The target is the iron-sulfur cluster assembly protein CyaY from Serratia proteamaculans.

Target sequence: MNDSEFHQLADQLMLNIEETLDDFDGDADIDYETNGGVMTLSFENGTKIVINRQEPLHQVWLATKTGGYHFNYRDGVWLCDRSDRAFYPLLSEAASAQAGEEVKFA

Starting antibody Fv, with heavy (HC) and light (LC) chains each numbered sequentially: VH: QVQLVQSGAEVKKPGSSVKVSCKASGYTFRNYPIHWVRQAPGQGLEWMGIIDIDEDLTYYNQRFKGRVTITADESTSTAYMELSSLRSEDTAVYYCARADLELDALLYWGQGTLVTVSS VL: DIVMTQTPLSLSVTPGQPASISCRSSQSVDPILQELGFHWYLQKPGQSPQLLIYKTSNRFSGVPDRFSGSGSGTDFTLKISRVEAEDVGVYYCMQSYTVQVTFGQGTKLEIK

Backbone model:
Amino acid sequence: MNDSEFHQLADQLMLNIEETLDDFDGDADIDYETNGGVMTLSFENGTKIVINRQEPLHQVWLATKTGGYHFNYRDGVWLCDRSDRAFYPLLSEAASAQAGEEVKFA
Amino acid sequence: QVQLVQSGAEVKKPGSSVKVSCKASGYTFRNYPIHWVRQAPGQGLEWMGIIDIDEDLTYYNQRFKGRVTITADESTSTAYMELSSLRSEDTAVYYCARADLELDALLYWGQGTLVTVSS
Amino acid sequence: DIVMTQTPLSLSVTPGQPASISCRSSQSVDPILQELGFHWYLQKPGQSPQLLIYKTSNRFSGVPDRFSGSGSGTDFTLKISRVEAEDVGVYYCMQSYTVQVTFGQGTKLEIK
Repeated sequence: MNDSEFHQLADQLMLNIEETLDDFDGDADIDYETNGGVMTLSFENGTKIVINRQEPLHQVWLATKTGGYHFNYRDGVWLCDRSDRAFYPLLSEAASAQAGEEVKFA
Repeated sequence: QVQLVQSGAEVKKPGSSVKVSCKASGYTFRNYPIHWVRQAPGQGLEWMGIIDIDEDLTYYNQRFKGRVTITADESTSTAYMELSSLRSEDTAVYYCARADLELDALLYWGQGTLVTVSS
Repeated sequence: DIVMTQTPLSLSVTPGQPASISCRSSQSVDPILQELGFHWYLQKPGQSPQLLIYKTSNRFSGVPDRFSGSGSGTDFTLKISRVEAEDVGVYYCMQSYTVQVTFGQGTKLEIK
């Protein structure tokens, strides 16, 4: 994967998250902001989730209240580099816990 | 059990190159990036670069101005660091290191390789 | 580049007394990223560095509970509640929230 391909895939990932939150119809107030390749989700309880592009390794990094994870794009899926965990299920789990209601990303 | 075993000490002349090896065992070599860190006598730790073996990607500390090359051989589970155009200031212990599962802390370290650069 | 600044650079402590080491990051990034990507190492004389504290405050397996870490934002602290002879060595902070890892300058701990 070259740098241009990574940019496109990471952009698609970020856009998908934004669209999911824009369409979110639950009770939780989840704000997001994107600056310089870093997206921050802010929750009512004062916690955050950070999604961060790491260009030199073609990775997306996810930081949640409880953990940090690194993802490579493989076979159409963003997969954790050290486990079999996928990005969107992990993000959904973390966002749901921090929001106090189900928040699904896919 | 995870182990990183490095090649032996070397004495080099200014202007030459050195290639240090780091043989990994006890885990799936391609799944974990290898970092290289050096330490000049009486000085602190200096990060040199990283190789993501699975993606075959490297990233270097720009302080070395293209003098460092990091490679890996999956068939022998061995990473290499080559430093060219050696100067006396490159006299140091060179370490390879690997991060832990799901965090970036460098948990496993090689024993270090002393490289002495003298005329 | 992110610079990690340790203070003090040298520390001489009577056995049984506390010690405190500070580390400051030159750049502010998201506080969660900084907290998750901040670590402490001890390098004992003649040895490779060893992990003490990861993710700001988590003691690595086998590290005595007299070691503790804390901090947020750009300011982090390692504390030793009662220094013992085996604690001699050089302490390094490290950030890993960017691909380029950086270490503090080191704090040499000696027994007085």

All structures here are predicted, and every change in binding is a computational model's assessment of them, not a measurement.

Round 1 makes LC K55T in CDR-L2, and predicted affinity holds level. The lysine only grazes target G67 and G68, and the shorter threonine has no lasting contact, which suggests that this side chain contributes little. Elsewhere, HC L103 settles against target G67, while LC Y97 loses its backbone hydrogen bond to target Q54. The starting design remains the template.

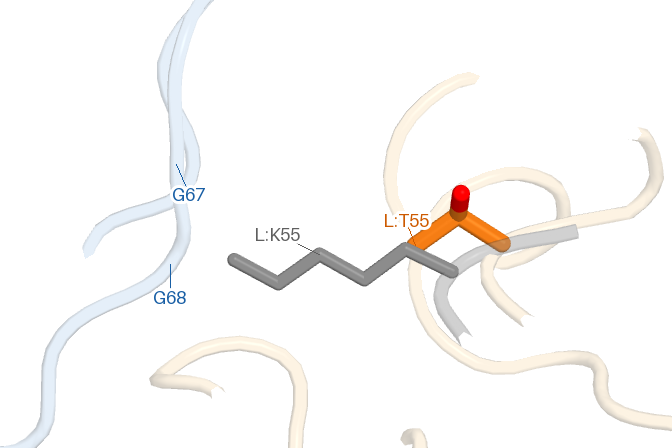
LC K55T beside target G67 and G68, with the old side chain gray, the new one orange and target residues blue. These views use one predicted model apiece and draw its polar contacts as dashes; the description keeps to bonds found in a majority of the models.

In round 2, HC L103G in CDR-H3 makes predicted affinity fall. The leucine has no stable contact with CyaY, yet with glycine the model cannot place the antibody reliably. Lost contacts do not explain this. Glycine may loosen the loop or remove packing that supports it.

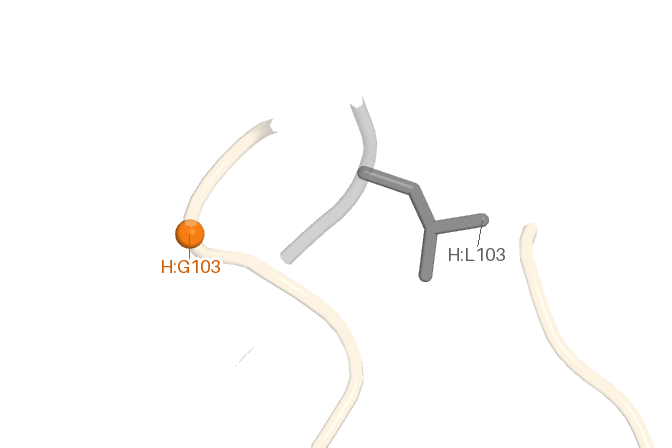
HC L103G, with the old binder overlaid on the new pose and no target residue near enough to draw.

Round 3 tries LC Y97M in CDR-L3, leaving predicted affinity about the same. Tyrosine hydrogen-bonds through its backbone to target Q54, whereas methionine only brushes Q54 and W61. The salt bridge from HC E55 to target R74 also disappears, so neither interaction appears essential. The template keeps its tyrosine.

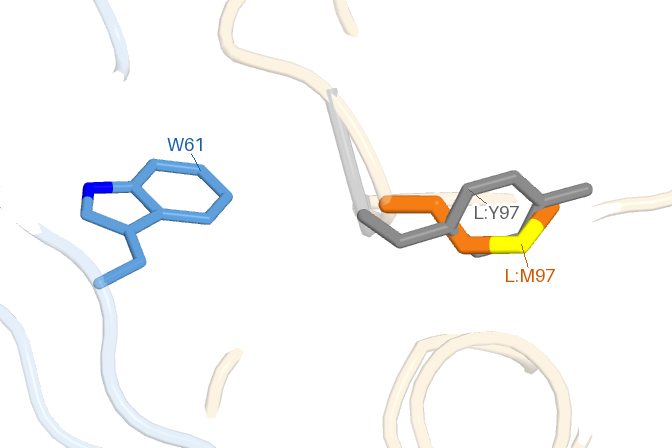
LC Y97M near target W61.

With HC N31E in CDR-H1, round 4 sees predicted affinity rise. The asparagine skims target D81 and R82, and the glutamate finds no consistent partner, so direct contacts do not account for the gain. Longer-range attraction to target R82 is one possibility. This design becomes the template.

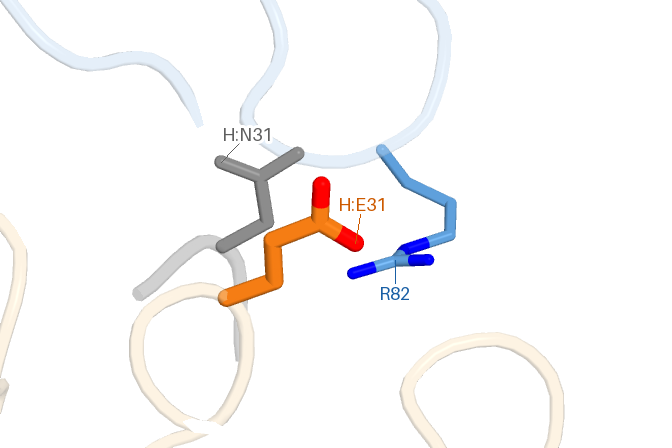
HC N31E near target R82.

Round 5 introduces LC L36Y in CDR-L1, and predicted affinity falls slightly. Leucine rests on target A63. Tyrosine keeps that contact, extends to target T64 and K65, and hydrogen-bonds to their backbone. The added contacts bring no benefit, perhaps because fitting the ring and stripping water from its hydroxyl cost more than they return. Leucine stays.

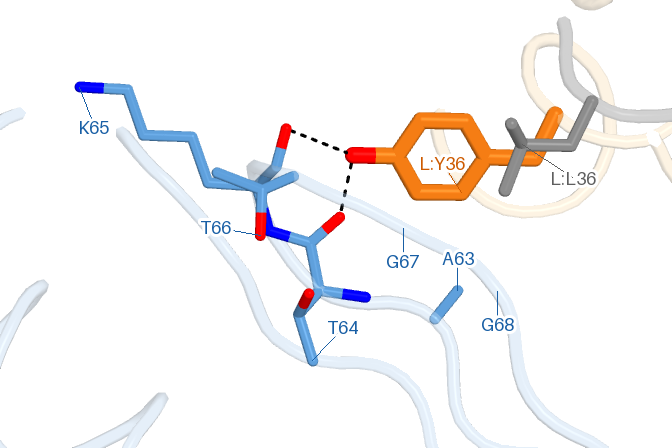
LC L36Y along target residues A63 to G68.

Round 6 tests HC I50W in CDR-H2, and predicted affinity falls steeply. Isoleucine lies against target L57, a good match of aliphatic side chains. With tryptophan, no dependable binding arrangement emerges. The likely reading is that the indole is too large for this space, although there is no trustworthy structure to confirm a clash.

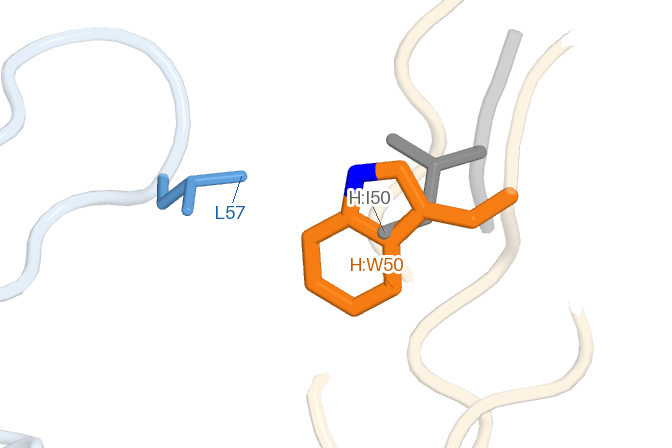
HC I50W beside target L57.

HC Y32W in CDR-H1 follows in round 7, with a fall in predicted affinity. The tyrosine meets target R82 in the starting design but has no persistent contact in the current template. Tryptophan does lean on R82, yet HC R30 now sits near target R74. Repulsion between these like charges may outweigh the new packing, and the mutation is dropped.

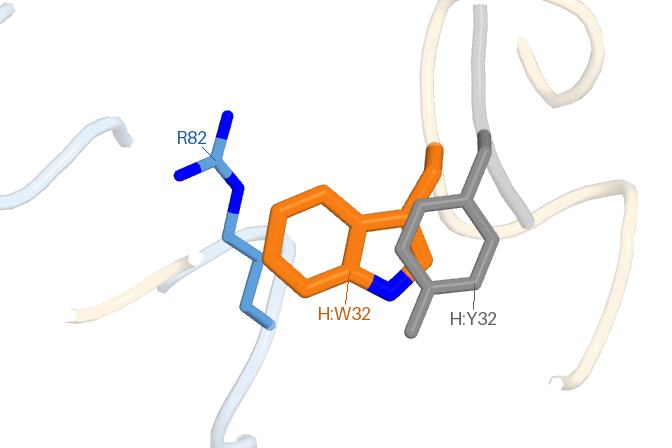
HC Y32W beside target R82.

In round 8, LC T98I in CDR-L3 leaves predicted affinity essentially unchanged. Threonine lightly touches target Q54 and W61, and isoleucine only skims Q54, so its extra hydrophobic surface seems to go unused. Elsewhere, HC E55 gains a hydrogen bond to target N72 while HC D54 loses its salt bridge to target R74. The template is unaltered.

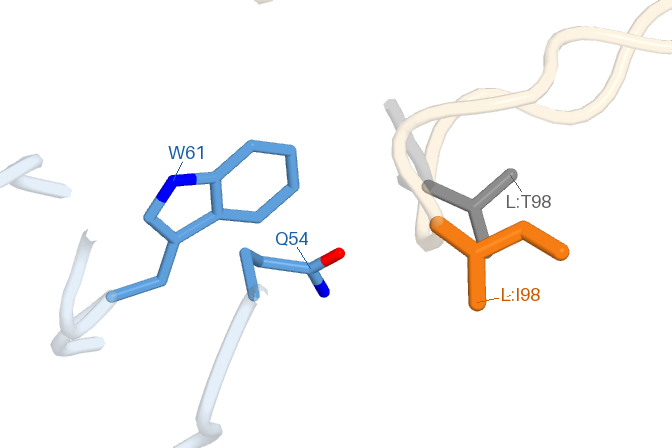
LC T98I with target Q54 and W61.

Round 9 brings HC D52Y in CDR-H2 and a large fall in predicted affinity. The aspartate sits just within reach of target L57 and Q59, and the tyrosine variant has no convincing docked position. As at HC 50, an aromatic ring near target L57 may simply not fit. Losing a loop-shaping role of the aspartate could also contribute.

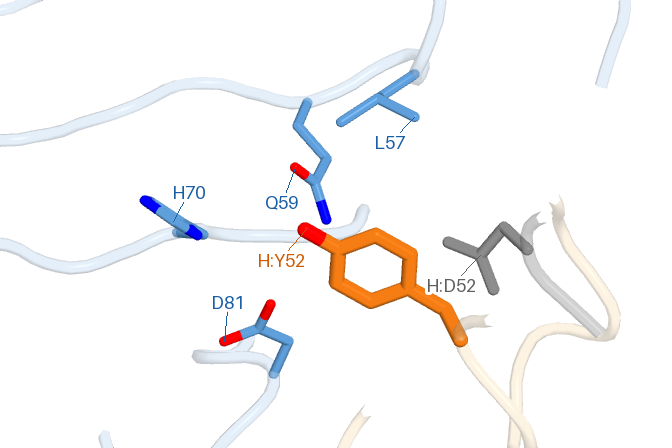
HC D52Y among target L57, Q59, H70 and D81.

Round 10 reverses a charge in CDR-H2 with HC E55R, and predicted affinity rises. Glutamate lies against target N72 and forms a salt bridge with target R74. Arginine gives up the bridge, keeps the packing, and hydrogen-bonds to N72 and the backbone of target L57. Its length and donor groups plausibly reach acceptors that glutamate cannot use, and round 3 already suggests that the bridge is dispensable. The mutation joins HC N31E in the template.

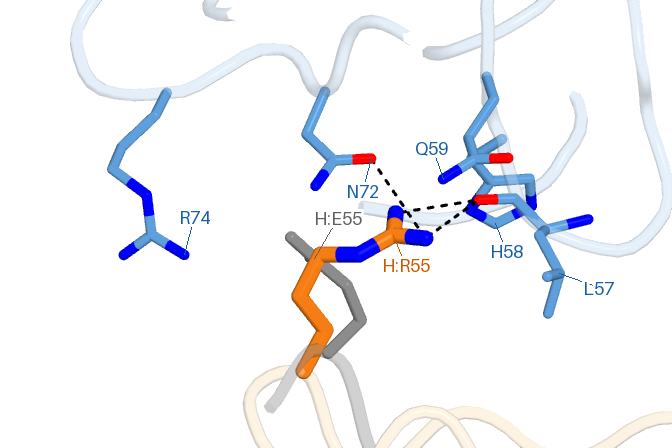
HC E55R with target L57, H58, Q59, N72 and R74.

After HC L101K in CDR-H3, round 11 shows predicted affinity falling. Leucine nestles against target D81 and R82, while lysine makes only a backbone hydrogen bond to R82. Polar contacts appear nearby, including a salt bridge from HC D104 to target R82, but HC L57 parts from target L57. Nonpolar packing seems worth more here, and a positive charge beside R82 may be unwelcome. The template retains leucine.

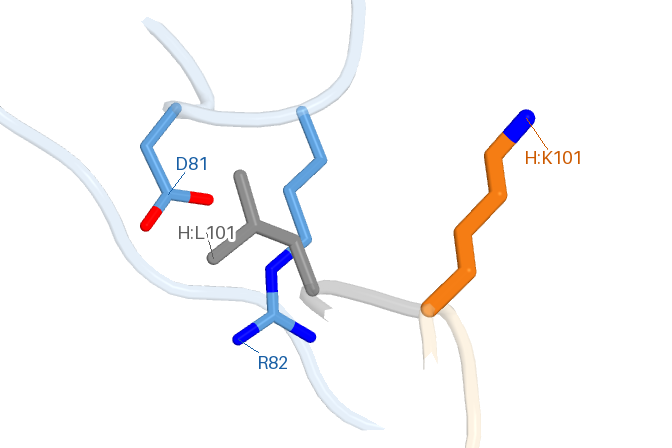
HC L101K beside target D81 and R82.

Round 12 tries LC T98W, and predicted affinity hardly moves. Unlike the marginally involved threonine, tryptophan presses against target Q54 and P56. However, HC R55 loses its hydrogen bond to target N72, and HC L101 comes away from target D81 and R82. The local gain may be cancelled by these losses, and the mutation is not kept.

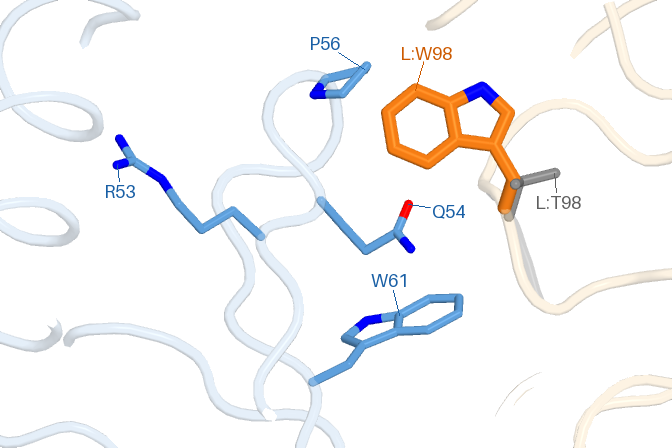
LC T98W with target R53, Q54, P56 and W61.

In round 13, LC I32L in CDR-L1 gives a slight rise in predicted affinity. In the template, isoleucine only grazes target K48, A63 and T64, whereas leucine sits snugly on target V50, A63 and T64. Moving the branch one carbon outward probably fits this largely nonpolar strand surface a little better. The template takes on the mutation.

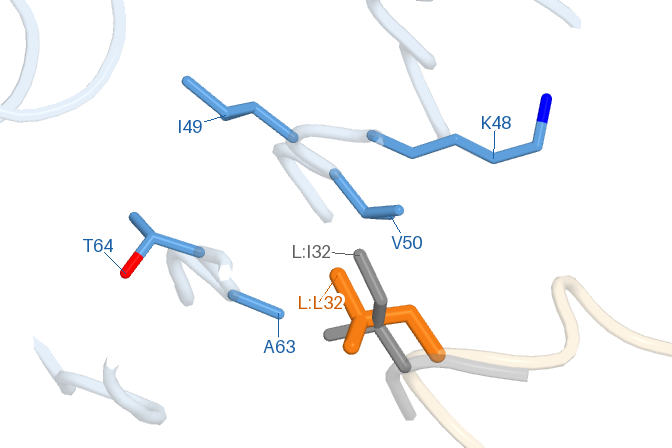
LC I32L with target K48, I49, V50, A63 and T64.

Round 14 makes the opposite swap next door, LC L33I, with predicted affinity staying flat. Leucine covers target V50 and N52, and isoleucine keeps only V50. Meanwhile, LC L36 reaches target G67 and HC L101 gains a backbone hydrogen bond to target R82, so the small shifts may balance out. The template stands.

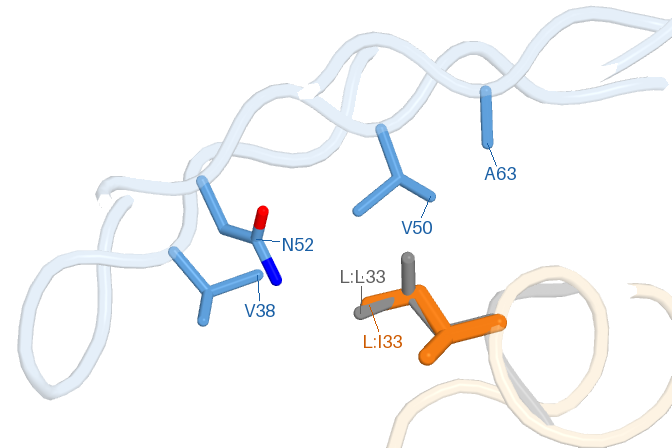
LC L33I with target V38, V50, N52 and A63.

The best design is the round 13 template, carrying HC N31E/E55R and LC I32L. Its predicted affinity is far above that of the start, though the modelled interface is only moderately certain.

Final sequence: VH: QVQLVQSGAEVKKPGSSVKVSCKASGYTFREYPIHWVRQAPGQGLEWMGIIDIDRDLTYYNQRFKGRVTITADESTSTAYMELSSLRSEDTAVYYCARADLELDALLYWGQGTLVTVSS VL: DIVMTQTPLSLSVTPGQPASISCRSSQSVDPLLQELGFHWYLQKPGQSPQLLIYKTSNRFSGVPDRFSGSGSGTDFTLKISRVEAEDVGVYYCMQSYTVQVTFGQGTKLEIK

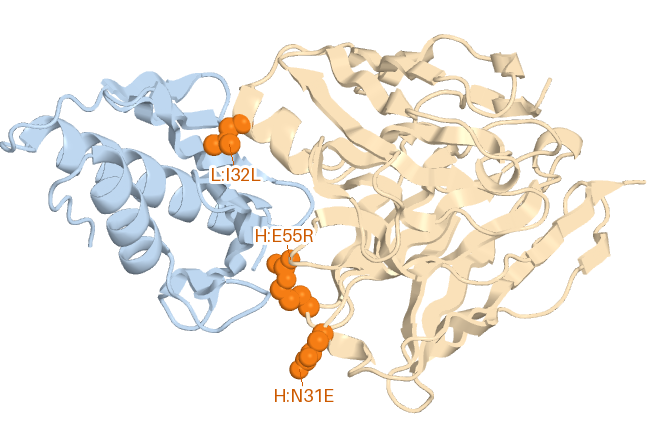
The whole final complex, with CyaY pale blue, the antibody pale orange, and the side chains of HC N31E/E55R and LC I32L as orange spheres.

The predictions favor a binder that lays medium-sized aliphatic side chains across CyaY's strands and adjoining loops. LC L32, L33 and L36 cover the patch around target V50 and A63, and LC V99 meets target Q54, P56, L57 and W61. HC L57 and Y59 rest on target L57 and P56 respectively. Against target D81 and R82, HC 101 does better as leucine than as lysine.

Among polar residues, the model prefers arginine at HC 55, where it can donate hydrogen bonds to target N72 and the L57 backbone, and glutamate at HC 31, for reasons the contacts leave open. The best design also pairs HC D54 with target R74, HC D104 with target H70, and LC D30 with target T40, though no mutation tests these directly.

The predictions argue most strongly against large aromatics at HC 50 and 52. They also disfavor glycine at HC 103, tryptophan at HC 32 and, mildly, tyrosine at LC 36. LC 33, 55, 97 and 98 tolerate the mutations tried without benefiting. On this surface, a larger aromatic ring can add contacts without raising predicted affinity, so the model favors close fit over bulk.